Student: The target is an Hpt domain-containing protein from Comamonadaceae.

Target sequence: MSTPQEQFRQFLESQRADYRHALPARLQQLQALWTAIDAGAAAPPLGELERLAHTLAGTAGTFGLREVGQAARALEALLAQAGEGGGPLTPGQRAEISRAVAALQDSPRD

Starting binder: MSPEERAEINRRLKLKRLSKIKKAFKSIKAAGDDPEANAVLDEIIEAYERAVNDPSISAMAAQDYLADRLREVSRIYA

Computed backbone of the complex, before any changes:
């Protein structure tokens, strides 16, 4: 009979597999939102993208997807900084956010 | 896809995951002897049941909630 700790770890591993399977759809949602914002859409606002990045960083961390989590944290930080300004994104901010989104899309999913 | 069709797909996905959660948590509770930990597991099941019955909550959002609570439970079973 395995311990509750061991049984909980086994459950986490099964949930990790489910999460990895769903991850492409999450990343597609995030990419589509950034594409709309970058194209000049007034809505959705930058805060919605920040919330997605925050949630992704947290869930990836829970399921042991370290690189995905780190990339999502980096993106979240850039979005928080850009949102503090309150004005239009500068070309430099757009470039930084675009690179962070691409890095997230390319992150190892092991 | 209509909003109603999407809501039904999400409900079925949430329900399938709920079944896995309930099975696993039943086994974990039976293997242990910790009423406070068991109460947290029960709270998670109850909240997830509410999410299954709420069409405004996507399967993805329910999975996010689960992930947040599993992080907490990991500290209990560290």
């Amino acid at each position: 009979m395995s311990t509750p700790q061991e049984q909980f770890r086994q459950f986490l591993e099964s949930q990790r597999a489910d999460y990895r399977h769903a991850l492409p759809a999450r990343l597609q949602q995030l990419q589509a939102l950034w594409t709309a914002i970058d194209a000049g859409a007034a809505a959705p606002p930058l805060g919605e993208l920040e919330r997605l990045a925050h949630t992704l960083a947290g869930t990836a961390g829970t399921f042991g997807l370290r690189e995905v989590g780190q990339a999502a944290r980096a993106l979240e930080a850039l979005l928080a900084q850009a949102g503090e300004g309150g004005g239009p994104l500068t070309p430099g901010q757009r470039a930084e956010i675009s690179r962070a989104v691409a890095a997230l899309q390319d992150s190892p999913r092991d | 896809m209509s909003p109603e069709e999407r809501a039904e797909i999400n409900r079925r996905l949430k329900l399938k995951r709920l079944s896995k959660i309930k099975k696993a948590f039943k086994s974990i509770k039976a293997a242990g002897d910790d009423p406070e930990a068991n109460a947290v597991l029960d709270e998670i099941i109850e909240a997830y049941e509410r999410a299954v019955n709420d069409p405004s909550i996507s399967a993805m959002a329910a999975q996010d909630y689960l992930a947040d609570r599993l992080r907490e439970v990991s500290r209990i079973y560290a």

All structures and binding outcomes here are computed, not measured.

What does p.Ile28His do in the binder's first helix?

Tutor: Ile28 rests against the target's Pro4, Gln7 and Phe8. With histidine, predicted affinity is far lower than for the starting design. No reliable bound arrangement emerges, probably because a polar ring suits this largely nonpolar patch poorly.

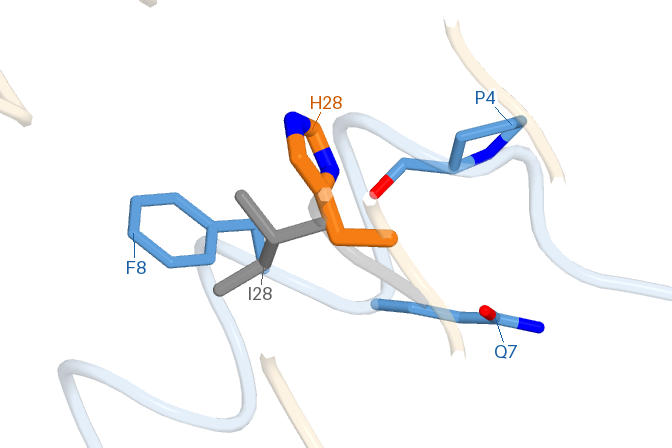
The p.Ile28His swap, with the old side chain gray, the new one orange, and target Pro4, Gln7 and Phe8 blue. In every panel, a dashed line is a polar contact in that particular model; the description keeps to bonds found in a majority of the models.

Student: What about p.Arg17Gln + p.Ser27Pro + p.Ala51Ser?

Tutor: In helix 1, Arg17 hydrogen-bonds to target Gln15 and forms a salt bridge with Asp18, while Ser27 hydrogen-bonds to target Gln7. Ala51, in helix 2, has no lasting contact. This variant scores below the start. Gln17 keeps only the Gln15 bond, Pro27 meets target Pro4, and the binder shifts. Proline may distort the helix, though its effect isn't isolated.

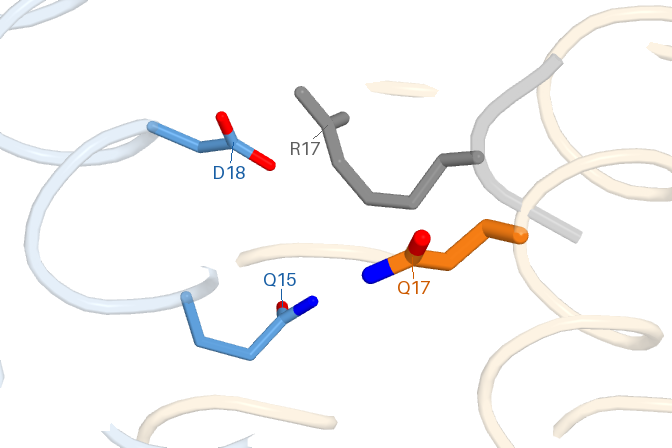
The p.Arg17Gln swap beside target Gln15 and Asp18.

Student: And p.Tyr77Leu, at the end of helix 3?

Tutor: Tyr77 lies against target Pro4, Gln5 and Phe8. Leucine is predicted to boost binding, so this variant becomes the incumbent, the design that further swaps build on. Leu77 still touches Pro4 and Phe8 and makes a backbone hydrogen bond with Gln5. Elsewhere, binder Arg71 gains a bond to the backbone of target Gly58, while Ser27 loses its bond. The smaller side chain may let the helix settle more snugly.

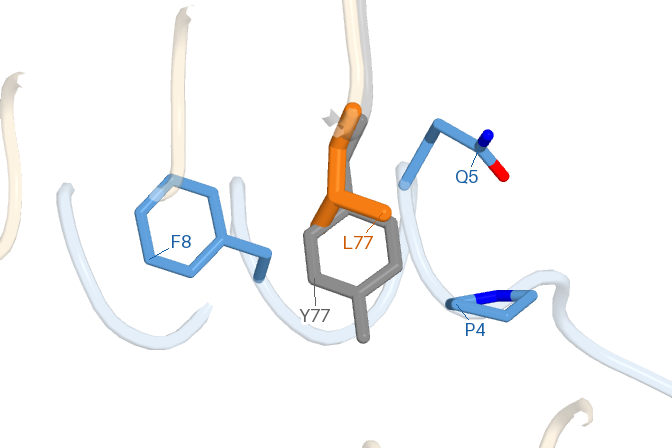
The p.Tyr77Leu swap with target Pro4, Gln5 and Phe8.

Student: How does p.Arg17Asn fare?

Tutor: In the incumbent, Arg17 only grazes target Gln15 and Asp18. The variant outperforms it in silico, and the swap is kept. Asn17 hydrogen-bonds to Gln15, suggesting that a short amide serves better here than a long, flexible side chain that is hardly engaged.

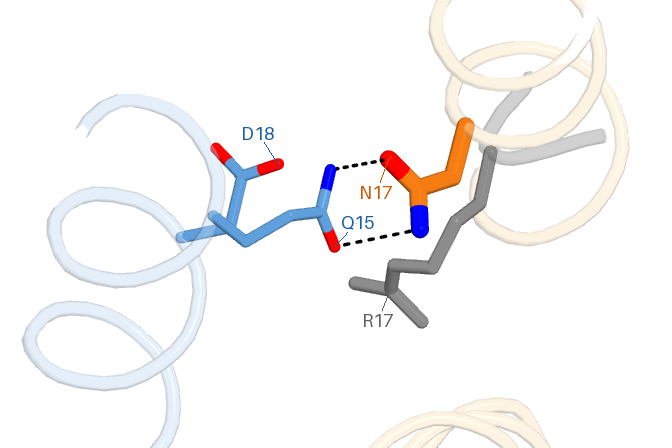
The p.Arg17Asn swap near target Gln15 and Asp18.

Student: What happens with p.Asp64Asn in helix 3?

Tutor: Asp64 forms a salt bridge with target Arg26 and touches Thr55. The swap is strongly disfavored by the calculation. Asn64 lies against target Thr59 instead, and binder Met60 and Gln63 also lose their hydrogen bonds to Arg26. Since asparagine is about the size of aspartate, the negative charge is probably what holds that arginine in its network.

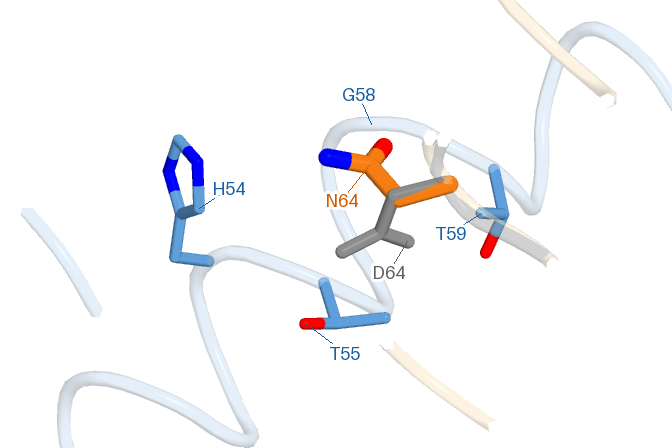
The p.Asp64Asn swap with target His54, Thr55, Gly58 and Thr59, the old binder overlaid on the new pose.

Student: What comes of p.Lys14Ile + p.Arg71Pro + p.Ser74Ala?

Tutor: Lys14, in helix 1, has no stable target contact. In helix 3, Arg71 hydrogen-bonds to target Thr62 and the Gly58 backbone, and Ser74 just brushes target Phe8 and Leu12. Predicted affinity is higher, and all three swaps enter the incumbent. Pro71 rests on Thr62 and Ala74 on Phe8, while Ile14 stays unengaged. Alanine plausibly suits the aromatic neighbor better than a hydroxyl does. Proline usually strains a helix, however, and no single swap can take the credit.

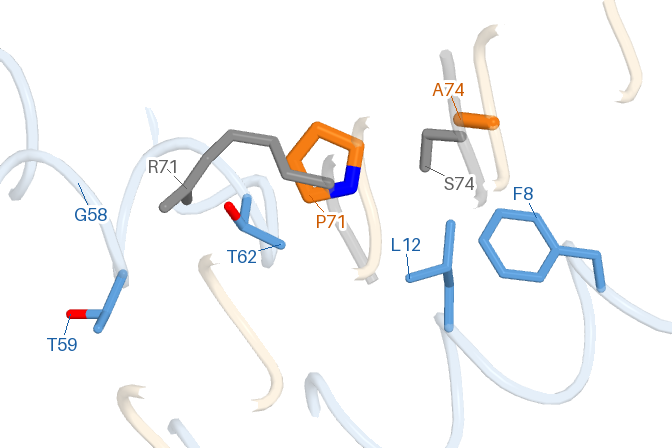
The p.Arg71Pro + p.Ser74Ala swaps with target Phe8, Leu12, Gly58, Thr59 and Thr62.

Student: How about p.Ser27Lys + p.Ala37Leu + p.Gln63Arg?

Tutor: Ser27 now leans on target Gln7, and Ala37 in helix 2 has no steady partner. Gln63, in helix 3, touches target Tyr19 and hydrogen-bonds to Arg26. The variant scores far below the incumbent. Lys27 still meets Gln7, and Leu37 stays off the target. Arg63 contacts target Tyr19 and Phe63 but bonds to Gln15 in place of Arg26. Repulsion between the arginines may contribute.

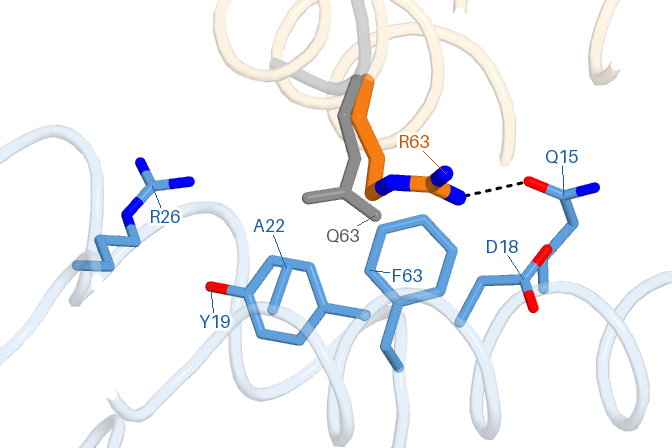
The p.Gln63Arg swap among target Gln15, Asp18, Tyr19, Ala22, Arg26 and Phe63.

Student: And p.Phe25Met + p.Ala31Pro + p.Leu70Gly?

Tutor: From helix 1, Phe25 contacts target Phe11, and Ala31 contacts target Thr3 and Pro4. Leu70, in helix 3, nestles among target Phe8, Phe11, Leu12 and Phe63. Together the swaps are predicted to diminish binding sharply, and the binder cannot be placed with confidence. Glycine would leave a hole in that hydrophobic cluster, and both it and proline can destabilize helices, so several causes are plausible.

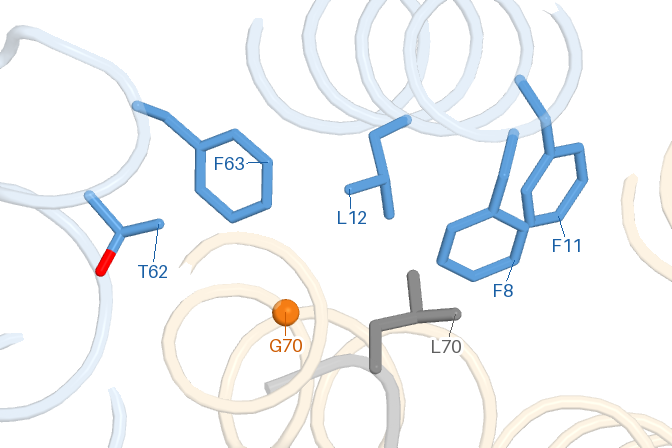
The p.Leu70Gly swap with target Phe8, Phe11, Leu12, Thr62 and Phe63.

Student: Where does p.Ile21Leu + p.Gln63His + p.Leu66Ile land?

Tutor: Ile21 in helix 1 touches target Phe11, Gln63 engages target Tyr19 and Arg26, and Leu66 in helix 3 lies on target Gln15. This variant underperforms badly in silico. Leu21 keeps Phe11 and His63 keeps Tyr19, but the bond from position 63 to Arg26 goes. Both Ile66 and binder Asn17 let go of Gln15. Either region could account for the drop.

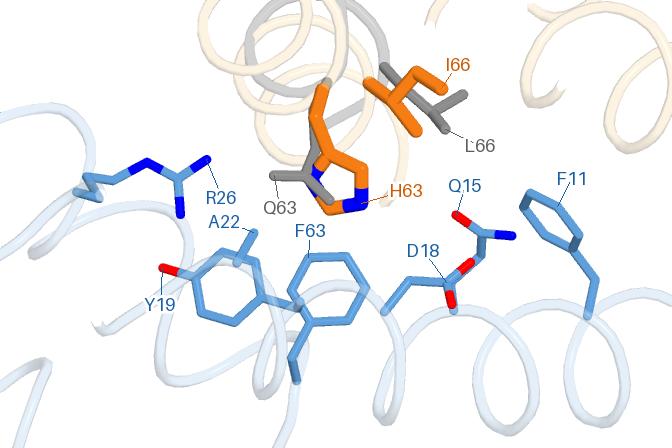
The p.Gln63His + p.Leu66Ile swaps with target Phe11, Gln15, Asp18, Tyr19, Ala22, Arg26 and Phe63.

Student: What is the effect of p.Ala67Ser?

Tutor: Ala67, in helix 3, fits against target Thr59, Thr62 and Phe63, with a backbone hydrogen bond to Thr62. Predicted affinity is much lower with serine. Ser67 retains only Thr59, and binder Asn17, Ser27 and Met60 lose interactions too. The site seems too snug and nonpolar for a hydroxyl, which is costly to bury without a partner.

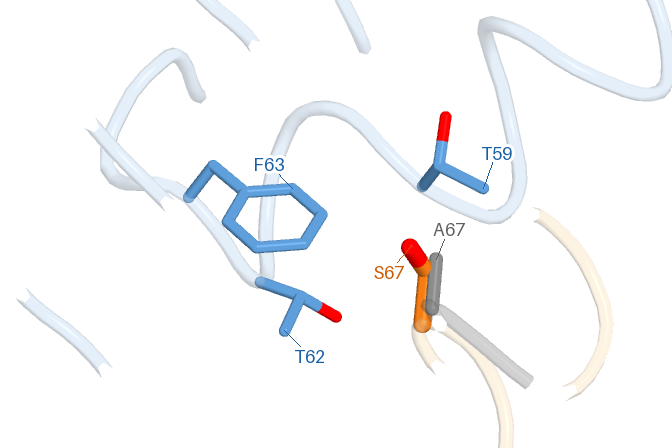
The p.Ala67Ser swap against target Thr59, Thr62 and Phe63.

Student: What about p.Ser27Asp + p.Ala31Arg + p.Gln63Met?

Tutor: Ser27 touches target Gln7, Ala31 meets target Thr3 and Pro4, and Gln63 spans target Tyr19 and Arg26. The combination is heavily disfavored by the calculation. Asp27 scarcely reaches Gln7, although Arg31 spreads over target Met1, Ser2, Pro4 and Gln7. Met63 lies on target Tyr19 and Phe63, and the polar links from binder positions 60, 63 and 64 to Arg26 vanish. Extra contact at the target's tip apparently cannot compensate.

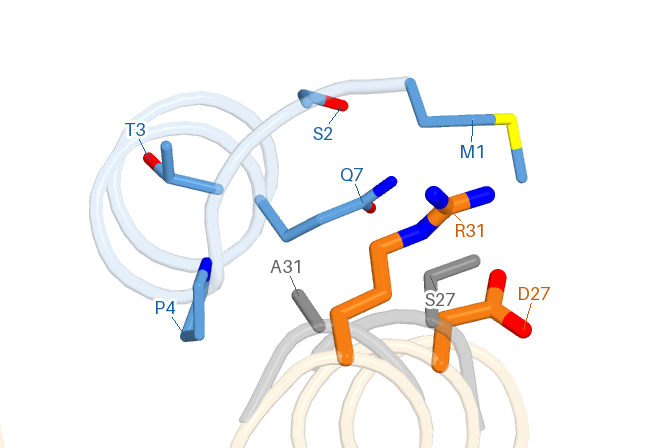
The p.Ser27Asp + p.Ala31Arg swaps with target Met1, Ser2, Thr3, Pro4 and Gln7.

Student: How does p.Ala24Arg + p.Asp64Ile + p.Ala74Val compare?

Tutor: Ala24, in helix 1, sits on target Phe11 and Ala74 on target Phe8, while Asp64 pairs with target Arg26 and touches Thr55. The variant scores far below the incumbent and yields no dependable complex. Losing the charge is a likely cause, given p.Asp64Asn, and bulkier replacements for the alanines may also crowd the phenylalanines.

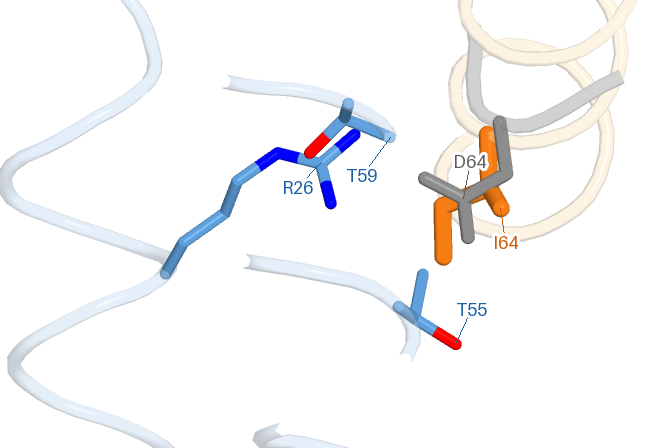
The p.Asp64Ile swap, overlaid on the earlier design's pose, with target Arg26, Thr55 and Thr59.

Student: And p.Phe25Leu + p.Ser27Met + p.Pro71Val?

Tutor: The original residues touch target Phe11, Gln7 and Thr62, respectively. These swaps are predicted to diminish binding greatly. Leu25 and Val71 keep the same partners, but Met27 only skims Gln7. Binder Asn17 loses its bond to target Gln15, and binder Lys20 its salt bridge to target Asp18. Helix 1 may sit less well, though the contacts don't reveal which swap is responsible.

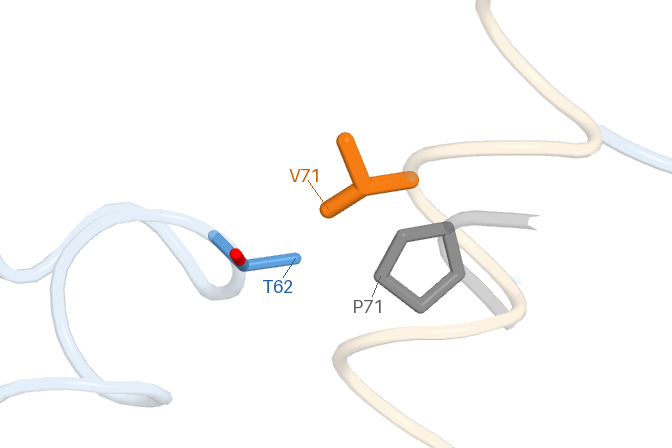
The p.Pro71Val swap beside target Thr62.

Student: What does p.Leu66Tyr + p.Leu70Ile + p.Leu77Phe give?

Tutor: Leu66 rests on target Gln15, Leu70 fills the hydrophobic cluster, and Leu77 meets target Pro4, Gln5 and Phe8. In silico, the variant underperforms by a wide margin. Tyr66 hydrogen-bonds to Gln15 and Phe77 keeps the same neighbors, but Ile70 reaches only Phe8. Isoleucine branches closer to the backbone than leucine, so it may fill the site poorly, although that swap isn't isolated.

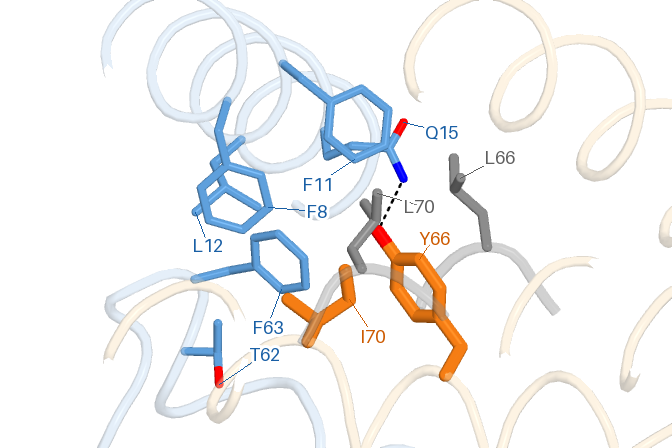
The p.Leu66Tyr + p.Leu70Ile swaps with target Phe8, Phe11, Leu12, Gln15, Thr62 and Phe63.

Student: What does p.Gln63Met do alone?

Tutor: Gln63 lies against target Tyr19 and hydrogen-bonds to Arg26. Methionine leaves predicted affinity far lower. It gives up both partners and touches target Phe63 instead. Arginine and histidine also miss the Arg26 bond in their variants, which suggests that this position needs glutamine's amide oxygen at just that reach.

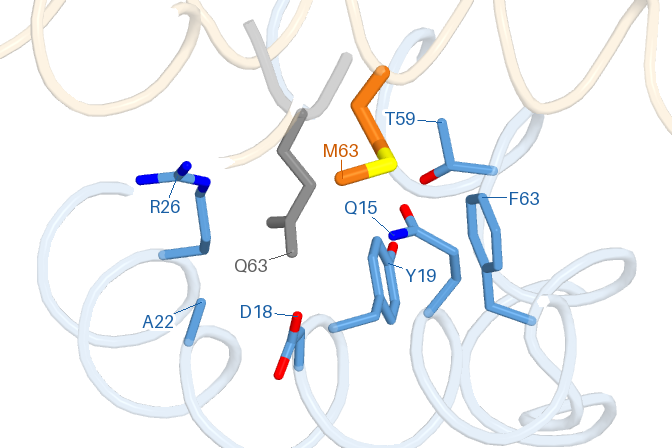
The p.Gln63Met swap among target Gln15, Asp18, Tyr19, Ala22, Arg26, Thr59 and Phe63.

Student: How does p.Leu70Phe turn out?

Tutor: Leu70 is surrounded by target Phe8, Phe11, Leu12 and Phe63. Phenylalanine is strongly disfavored by the calculation, which finds no trustworthy placement for the binder. The ring is hydrophobic but probably too large and rigid for the space.

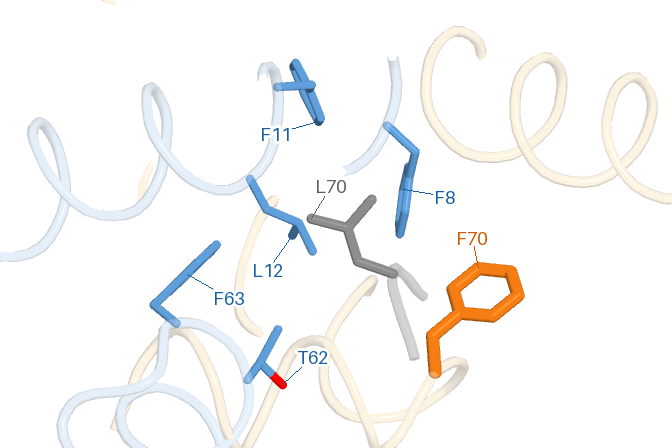
The p.Leu70Phe swap, overlaid on the earlier design's pose, with target Phe8, Phe11, Leu12, Thr62 and Phe63.

Student: And p.Leu70Glu?

Tutor: This replaces the same leucine in the same nonpolar cluster. Glutamate scores far below the incumbent, again without a credible bound structure. Burying a carboxylate there would mean stripping away its water with no opposite charge to pair with, which likely explains the result.

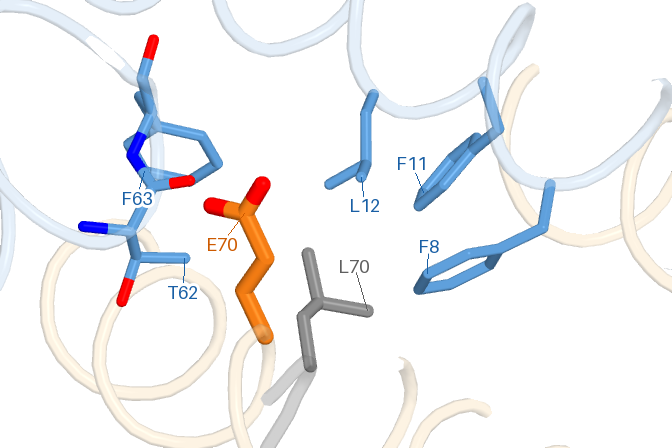
The p.Leu70Glu swap, overlaid on the earlier design's pose, with target Phe8, Phe11, Leu12, Thr62 and Phe63.

Student: Which design is best overall?

Tutor: The one carrying p.Lys14Ile + p.Arg17Asn + p.Arg71Pro + p.Ser74Ala + p.Tyr77Leu. Its predicted affinity is far higher than the starting design's, and its interface is modelled with confidence.

Final binder: MSPEERAEINRRLILKNLSKIKKAFKSIKAAGDDPEANAVLDEIIEAYERAVNDPSISAMAAQDYLADRLPEVARILA

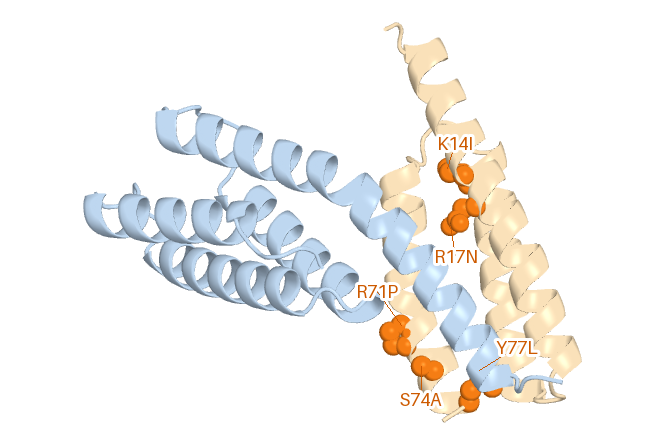
The whole final complex, with the target pale blue, the binder pale orange, and side chains that differ from the start as orange spheres.

Student: So what does this target want from a binder?

Tutor: The predictions favor closely fitted nonpolar side chains over target Phe8, Phe11, Leu12 and Phe63. On binder helix 3, that means leucine at 70, alanine at 67 and leucine rather than tyrosine at 77. Pro71 and Ala74 are supported only as a set with Ile14. On helix 1, Ile28 covers target Pro4 and Phe8, while Ile21, Ala24 and Phe25 gather around target Phe11.

They also favor specific polar partners: the charge of Asp64 and the amide of Gln63 for target Arg26, and the short amide of Asn17 for target Gln15, with Lys20 opposite target Asp18. They argue against neutralizing position 64, replacing the glutamine at 63, adding polarity at 28 or 67, and changing the size, shape or charge of Leu70.